Mutations in a minibinder against an XRE family regulator

The target is an XRE family transcriptional regulator from Alphaproteobacteria.

Target sequence: MSEFSQPFASVWDAIEETPEEAEHMKLRAALMRTITQHVRDELLQRQGLSQSDAAQRLGMTQPRLSDLLRGKIGLFSIDALVGIGAKAGMRFEITPITHHAA

Starting minibinder sequence: EERYERFIDAIIYEIGGEENKEAAARIREKVRAIMKLADSKEELKEAFRDVQAEVELAVEQGKEDAVEALLAKLREAREELEERRRENQ

The predicted pose of the binder on its target:
């Protein structure tokens, strides 16, 4: 049995004005986290690239890569994140979470 | 606005702030300071989006204290807004 001790199920629901915007930001943030972790683990750590060389590999400037790694989510649309992930060698599978509203 | 007070409560709940009342009080103070400095709903939303995204990143990496990361990002957001206010005078 679950109890709701918060007015919102997620912090994003408190930030965004509509459920649709909140779901958009939840996905956008999840993409950013996954891509950032992969860039750190694969390009920076395993391959040993500098941030400058990693940015070149990803087709972006070093300042833009720095913004990504710092989590500046307002600068990265979902479209941009998908493109960056592809250049980083990632593929994404999507499994929706379906609630039982009916 | 009341929605952002609920933002504070949601964050404190997720980090277990009941066990660290001093950290919870510091978080509330810093969020309210940001709310007073923002000139619009959009500026406020932008600031909290960045804070939330960076905190989620720090927690997933597991190498930083989530509370300390949050306090640092809130301070940075406040300082950025203060700088904007000085530049626009």
């Amino acid at each position: 049995m679950s109890e709701f001790s918060q007015p919102f199920a997620s912090v994003w629901d408190a930030i965004e004005e509509t459920p649709e915007e909140a779901e958009h930001m939840k996905l956008r943030a999840a993409l950013m986290r996954t891509i950032t972790q992969h860039v750190r683990d694969e390009l920076l750590q395993r391959q040993g690239l500098s941030q400058s060389d990693a940015a070149q590999r990803l087709g972006m400037t070093q300042p833009r890569l720095s913004d990504l790694l710092r989590g500046k989510i307002g600068l990265f649309s979902i479209d941009a994140l998908v493109g960056i992930g592809a250049k980083a060698g990632m593929r994404f599978e999507i499994t929706p979470i379906t609630h039982h509203a009916a | 606005e009341e929605r952002y007070e609920r933002f504070i409560d949601a964050i404190i709940y997720e980090i277990g702030g009941e066990e660290n009342k001093e950290a919870a009080a510091r978080i509330r103070e810093k969020v309210r300071a940001i709310m007073k400095l923002a000139d619009s709903k959009e500026e406020l939303k932008e600031a909290f989006r960045d804070v939330q995204a960076e905190v989620e990143l720090a927690v997933e990496q597991g190498k930083e204290d989530a509370v300390e990361a949050l306090l640092a990002k809130l301070r940075e957001a406040r300082e950025e807004l203060e700088e904007r206010r000085r530049e626009n005078q």

The structures and effects described here are predictions from a structural model, plausible but not verified by experiment.

With the starting design as the current lead, what do the binder mutations E56->R and E60->Y do?

Prediction: The candidate ranks far worse. Both glutamates, on binder helix 3, form salt bridges with target R33, and E56 also hydrogen-bonds to target W12. The mutant has no reliable placement on the target, plausibly because it gives up both charge pairs and sets a positive side chain beside R33.

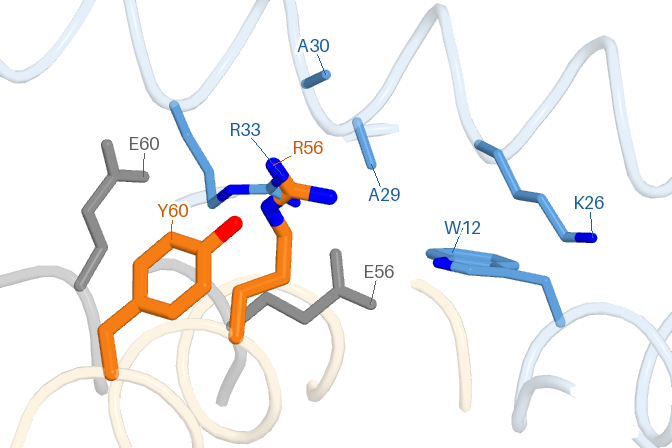
E56->R and E60->Y are laid onto the earlier pose near target W12 and R33, with old side chains gray, new ones orange and target residues blue. In every panel, a dashed line is a polar contact in that particular model; a bond that most other predictions lack is treated as absent in the text.

How does the binder fare with A10->L and F48->Y?

Prediction: It comes out far behind. In the current lead, A10 on helix 1 rests against target V11, and F48 on helix 3 against target I15. The new contacts are uncertain. Leucine may be too bulky, or tyrosine's hydroxyl may suit a nonpolar contact poorly.

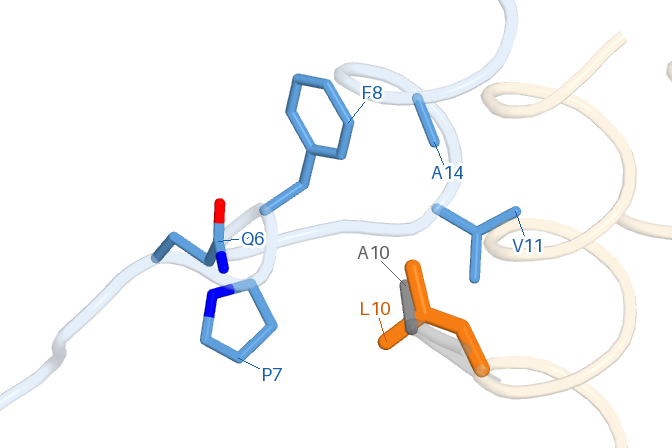
A10->L is shown with target F8, V11 and A14.

What follows from E14->D together with E56->A?

Prediction: The calculation strongly disfavors the pair and finds no dependable binding arrangement. Binder E14, on helix 1, only grazes target V11. The likelier cause is alanine at 56, which can neither hydrogen-bond to target W12 nor pair with target R33 through its side chain.

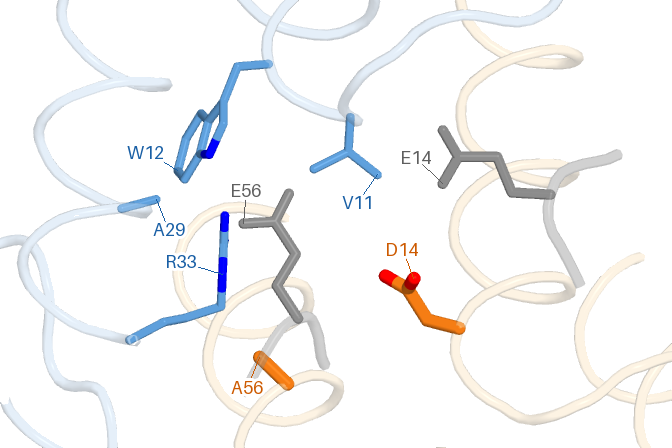
E56->A and E14->D appear with target V11, W12 and R33.

Where does a candidate with R3->E and E56->I rank?

Prediction: It ranks far worse, and its position on the target is unresolved. Binder R3, on helix 1, lies against target A14 and hydrogen-bonds to the backbone of target E16, whose charge could repel a glutamate. Isoleucine at 56 offers bulk but no polar group for target W12 or R33.

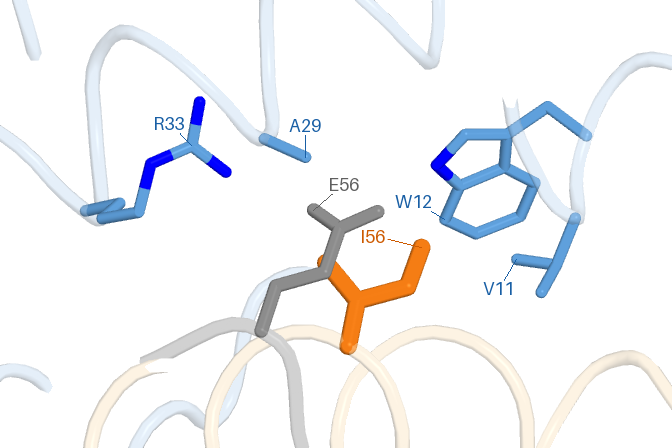
E56->I is drawn beside target W12, A29 and R33.

What is the effect of R6->E with K41->I?

Prediction: A much weaker binder is expected, with no trustworthy bound structure. Binder R6 on helix 1 only brushes target A14, as K41 on helix 3 does target E17, so direct contacts explain little. Losing positive charge near the target's acidic E16 and E17 may contribute.

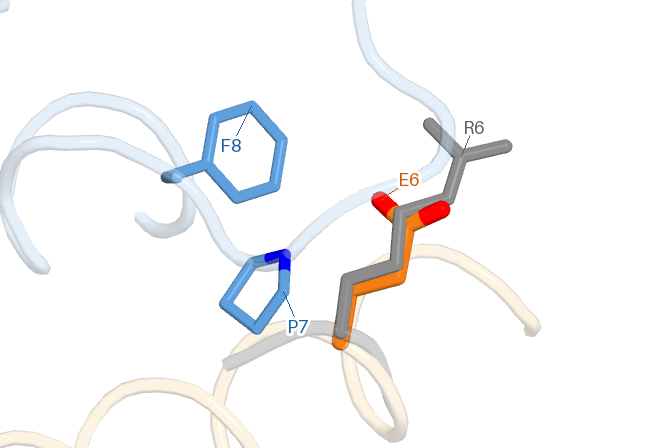
R6->E is shown near target P7 and F8.

How do R3->I and R6->W compare with the current lead?

Prediction: They come out far behind. Both helix 1 arginines lie near target A14, and R3 hydrogen-bonds to the target backbone at E16. The mutant cannot be placed with certainty, leaving open whether lost charge, the lost bond or tryptophan's size matters most.

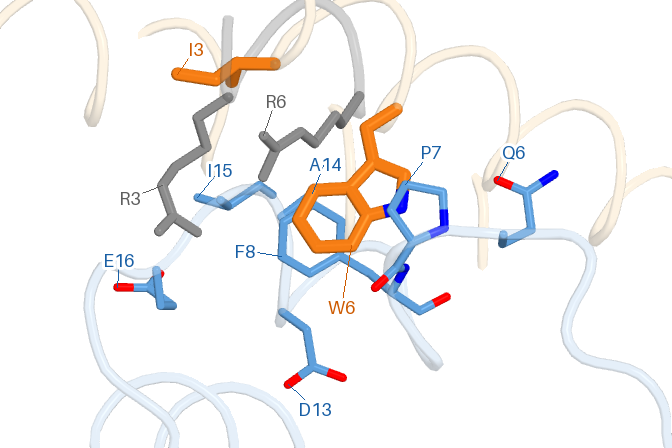
R6->W and R3->I are overlaid on the earlier pose near target A14, I15 and E16.

What happens with R49->K and E54->Q, both on helix 3?

Prediction: This candidate is heavily disfavored, and its contacts are undetermined. Binder R49 lies along target W12 and M25 and forms a salt bridge with target E16, while binder E54 only skims target R70 and G71. Lysine keeps the charge, but arginine's reach and flat end group may matter too.

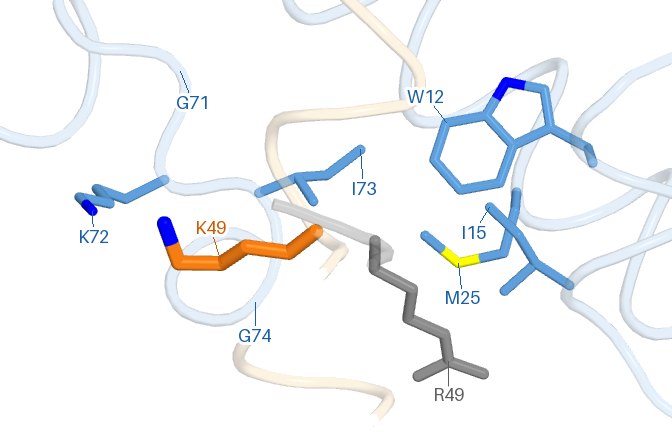
R49->K is laid onto the earlier pose with target W12, I15 and M25.

What does the calculation make of A10->K and E56->D?

Prediction: It ranks them far worse, without settling on a bound position. Aspartate stays acidic but may be too short to reach both target W12 and R33. Lysine also brings a long, charged side chain to where binder A10 meets nonpolar target V11, so either mutation could be responsible.

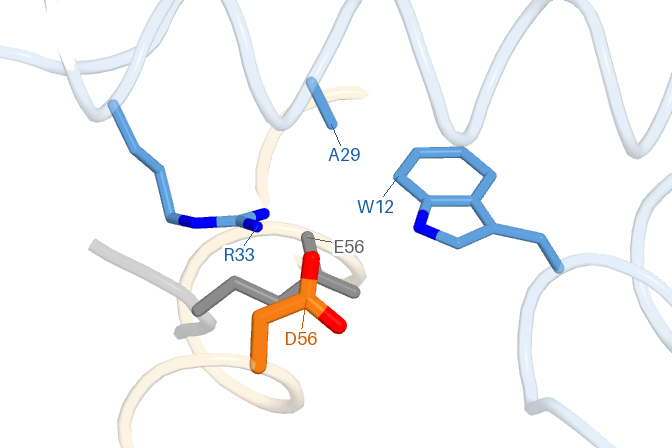
E56->D is overlaid on the earlier pose beside target W12, A29 and R33.

How does the pair D9->S and D50->T perform?

Prediction: It ranks about the same, and the starting design remains the current lead. On helix 3, binder D50 hydrogen-bonds to the target backbone at I73 and G74, whereas threonine only grazes I73. On helix 1, binder D9 has no steady contact, and serine brushes target F4. Binder Q61 newly meets target R40, which may offset the lost bonds.

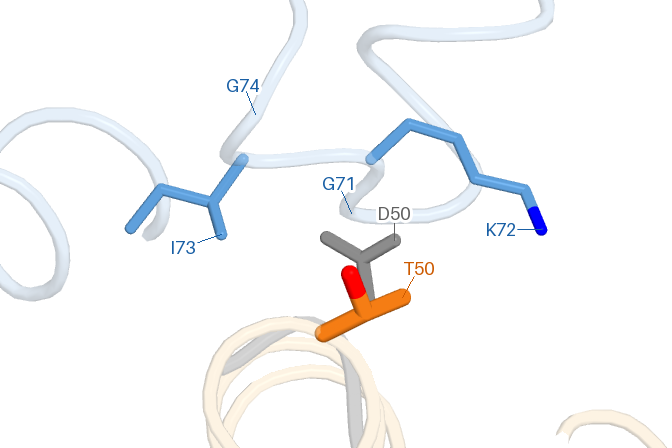
D50->T is shown with target G71, K72, I73 and G74.

What comes of combining Y13->R and L57->F?

Prediction: The candidate falls far behind and lacks a credible placement. Binder Y13, on helix 1, makes no lasting target contact, but L57 on helix 3 fits against target R33 and T36. A rigid aromatic ring may crowd that spot, though an effect of Y13->R on the binder's fold is also possible.

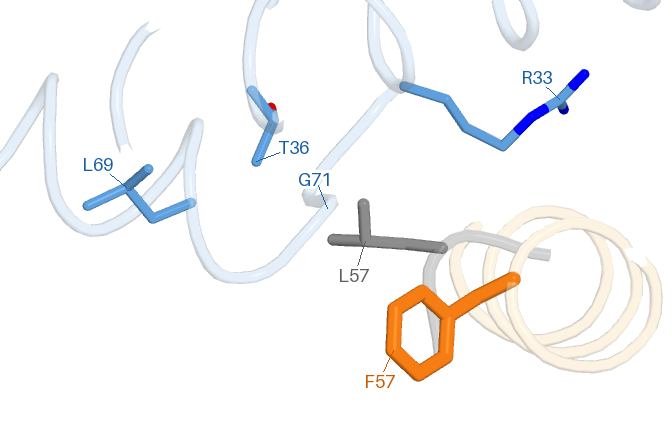
L57->F is laid onto the earlier pose near target R33, T36 and L69.

And if L57->F is paired with R3->F?

Prediction: This too is expected to be a much weaker binder, with an ill-defined interface. Replacing binder R3 removes the side chain that meets target A14 and E16. Still, two setbacks sharing L57->F suggest that the surface at target R33 and T36 suits leucine better.

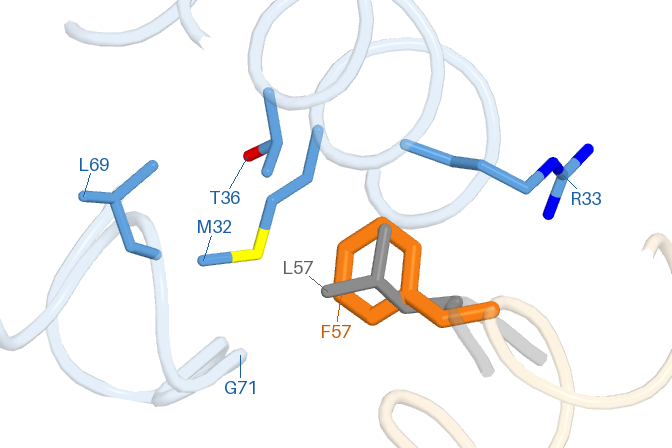
L57->F appears with target M32, R33, T36 and L69.

How does the binder respond to E14->A and E46->Q?

Prediction: It ranks better and becomes the current lead, carrying both mutations forward. Where binder E14 only grazed target V11, alanine sits against target P7. On helix 3, binder E46 had no steady contact, and glutamine lightly touches target G74. The new nonpolar contact or the removal of two negative charges may help, but neither mutation is tested alone.

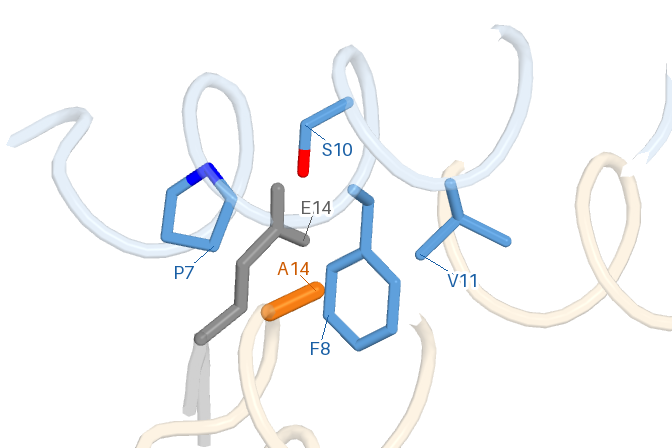
E14->A is shown with target P7, F8, S10 and V11.

What do K45->R and L57->Y, both on helix 3, do to this new lead?

Prediction: The calculation strongly disfavors them and yields no reliable complex. Binder K45 only skims target I15 and E16. Tyrosine at 57 may crowd target R33 and T36, as suspected for phenylalanine, so this result says little about arginine at 45.

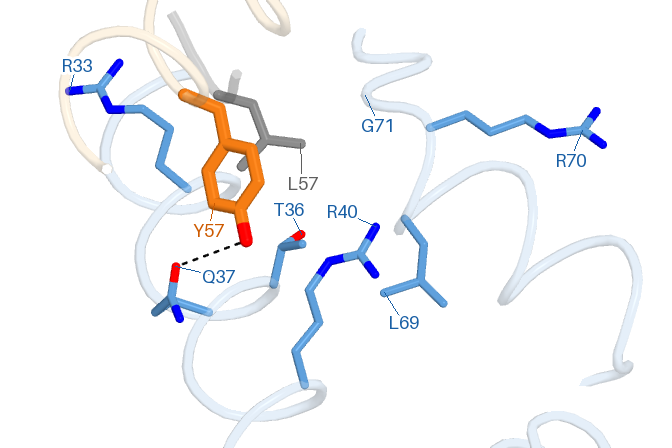
L57->Y is drawn with target R33, T36, Q37 and R40.

Where does Q52->L with L57->Y stand?

Prediction: Far behind the current lead, with its binding geometry in doubt. Binder Q52, on helix 3, nestles among target F8, V11, W12 and I15 and hydrogen-bonds to the F8 backbone. Leucine cannot make that bond, but the aromatic residue at 57 could explain the result by itself.

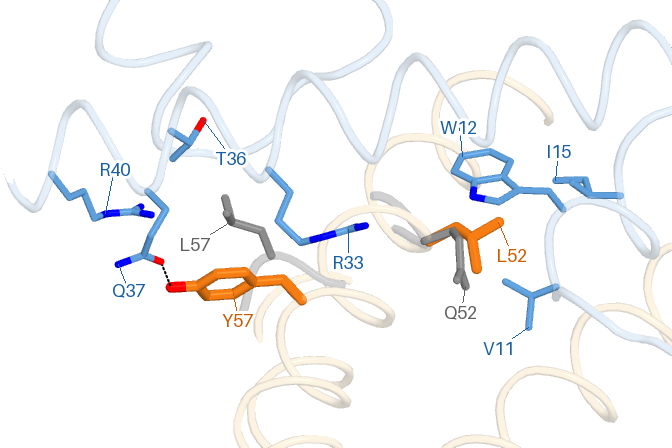
Q52->L and L57->Y appear with target V11, W12, I15, R33 and T36.

What is the outcome of R3->L together with K45->R?

Prediction: The candidate ranks far better, and both mutations pass into the current lead. Binder R3 had no steady contact in the preceding lead, whereas leucine rests on target I15. Binder K45 only skimmed the target, but arginine lies against target I15 and E17, hydrogen-bonds to the I15 backbone and forms a salt bridge with E17. Elsewhere, binder R6 gains a hydrogen bond to the backbone of target A14, while binder A14 loses its contact with target P7.

Both mutations plausibly contribute, one by covering a nonpolar side chain and the other through longer polar reach. The result also points to L57->Y as the likelier problem in its earlier pairing with K45->R.

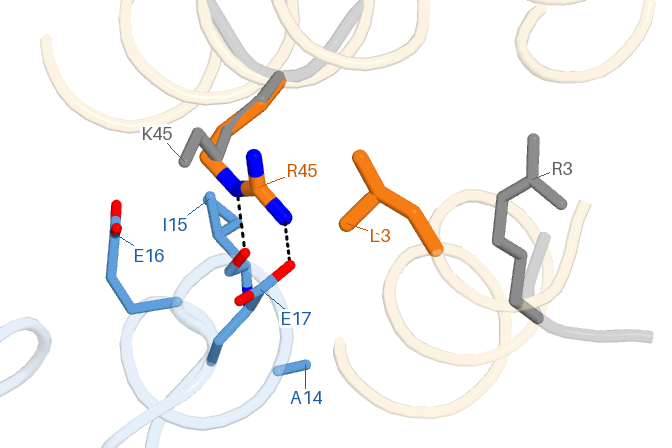
K45->R and R3->L are shown with target A14, I15, E16 and E17.

How does a candidate bearing R49->E and E80->Y fare?

Prediction: It is expected to bind much more weakly, and no clear bound arrangement emerges. Binder R49 pairs with target E16, and binder E80, on helix 4, with target K72. Neither replacement can keep its salt bridge, and glutamate at 49 probably repels E16.

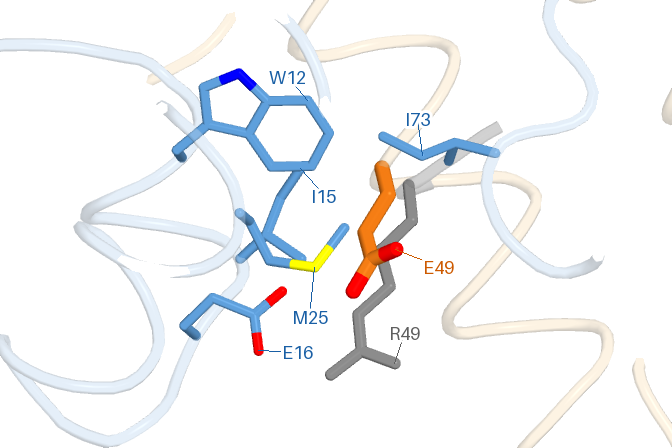
R49->E is overlaid on the earlier pose near target W12, E16 and M25.

What about F7->L with R49->K?

Prediction: The pair ranks far worse, leaving the new contacts unknown. Binder F7, on helix 1, covers target V11 and I15, and leucine may cover them less fully. A second setback involving R49->K hints that charge alone is not enough beside target W12, M25 and E16, although that mutation is not isolated.

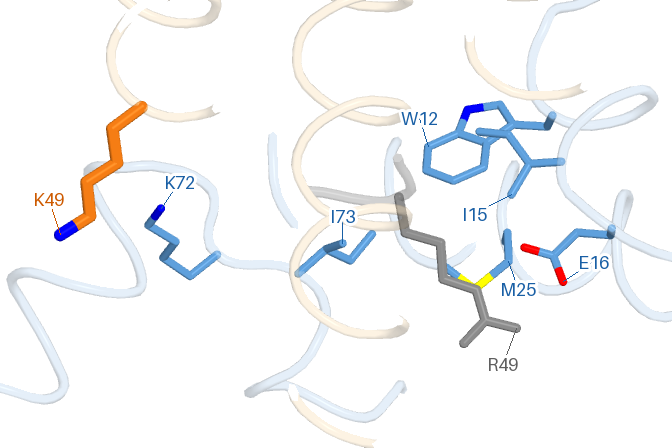
R49->K is laid onto the earlier pose beside target W12, E16 and M25.

What results from I11->V and V59->I?

Prediction: The candidate comes out ahead, and both mutations are kept. On binder helix 1, valine at 11 touches target V11 just as isoleucine did. Binder position 59, on helix 3, has no steady target contact before or after. The contacts do not explain the gain, which might reflect packing within the binder.

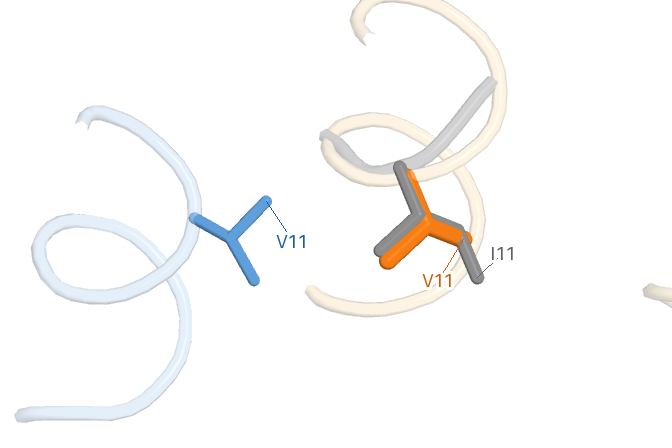
Binder I11->V is shown with target V11.

The best design overall carries R3->L, I11->V, E14->A, K45->R, E46->Q and V59->I. It ranks far better than the start, and its interface is predicted with confidence.

Final sequence: EELYERFIDAVIYAIGGEENKEAAARIREKVRAIMKLADSKEELRQAFRDVQAEVELAIEQGKEDAVEALLAKLREAREELEERRRENQ

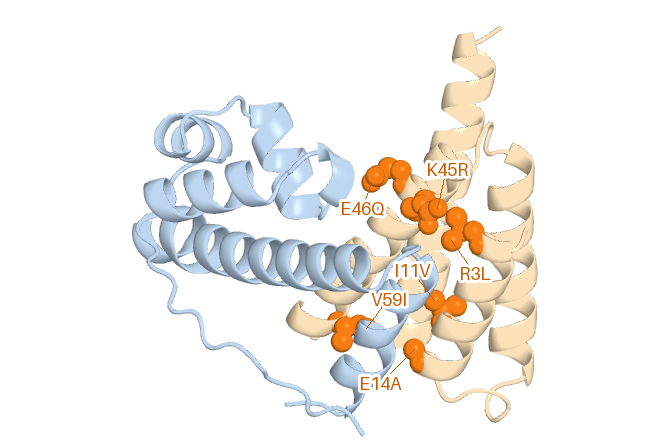
The whole final complex shows the target in pale blue and the binder in pale orange, with side chains that differ from the start as orange spheres.

The predictions favor a binder that covers target V11 and I15 with nonpolar side chains from helices 1 and 3, here L3, F7, A10, V11 and F48. Binder Q52 and the small A53 extend that coverage over target W12, and binder L57 fits against target R33 and T36.

Around this patch, they favor matched charges with enough reach. Binder E56 and E60 pair with target R33, and E56 also hydrogen-bonds to target W12. Binder K41 and R45 pair with target E17, and binder R49 with target E16 and E21, while binder R6 bonds to the target backbone at A14. Binder E54 and E80 meet target K72, with E80 also reaching target R70. The backbone hydrogen bonds made by binder D50 appear more replaceable.

The calculation disfavors candidates that replace glutamate at binder position 56, replace arginine at 49 or 6, enlarge alanine at 10, or put an aromatic ring at 57. At 49 and 56, this holds even when the charge is preserved. Because every mutation is tested with a partner, these cautions are inferences from recurring patterns.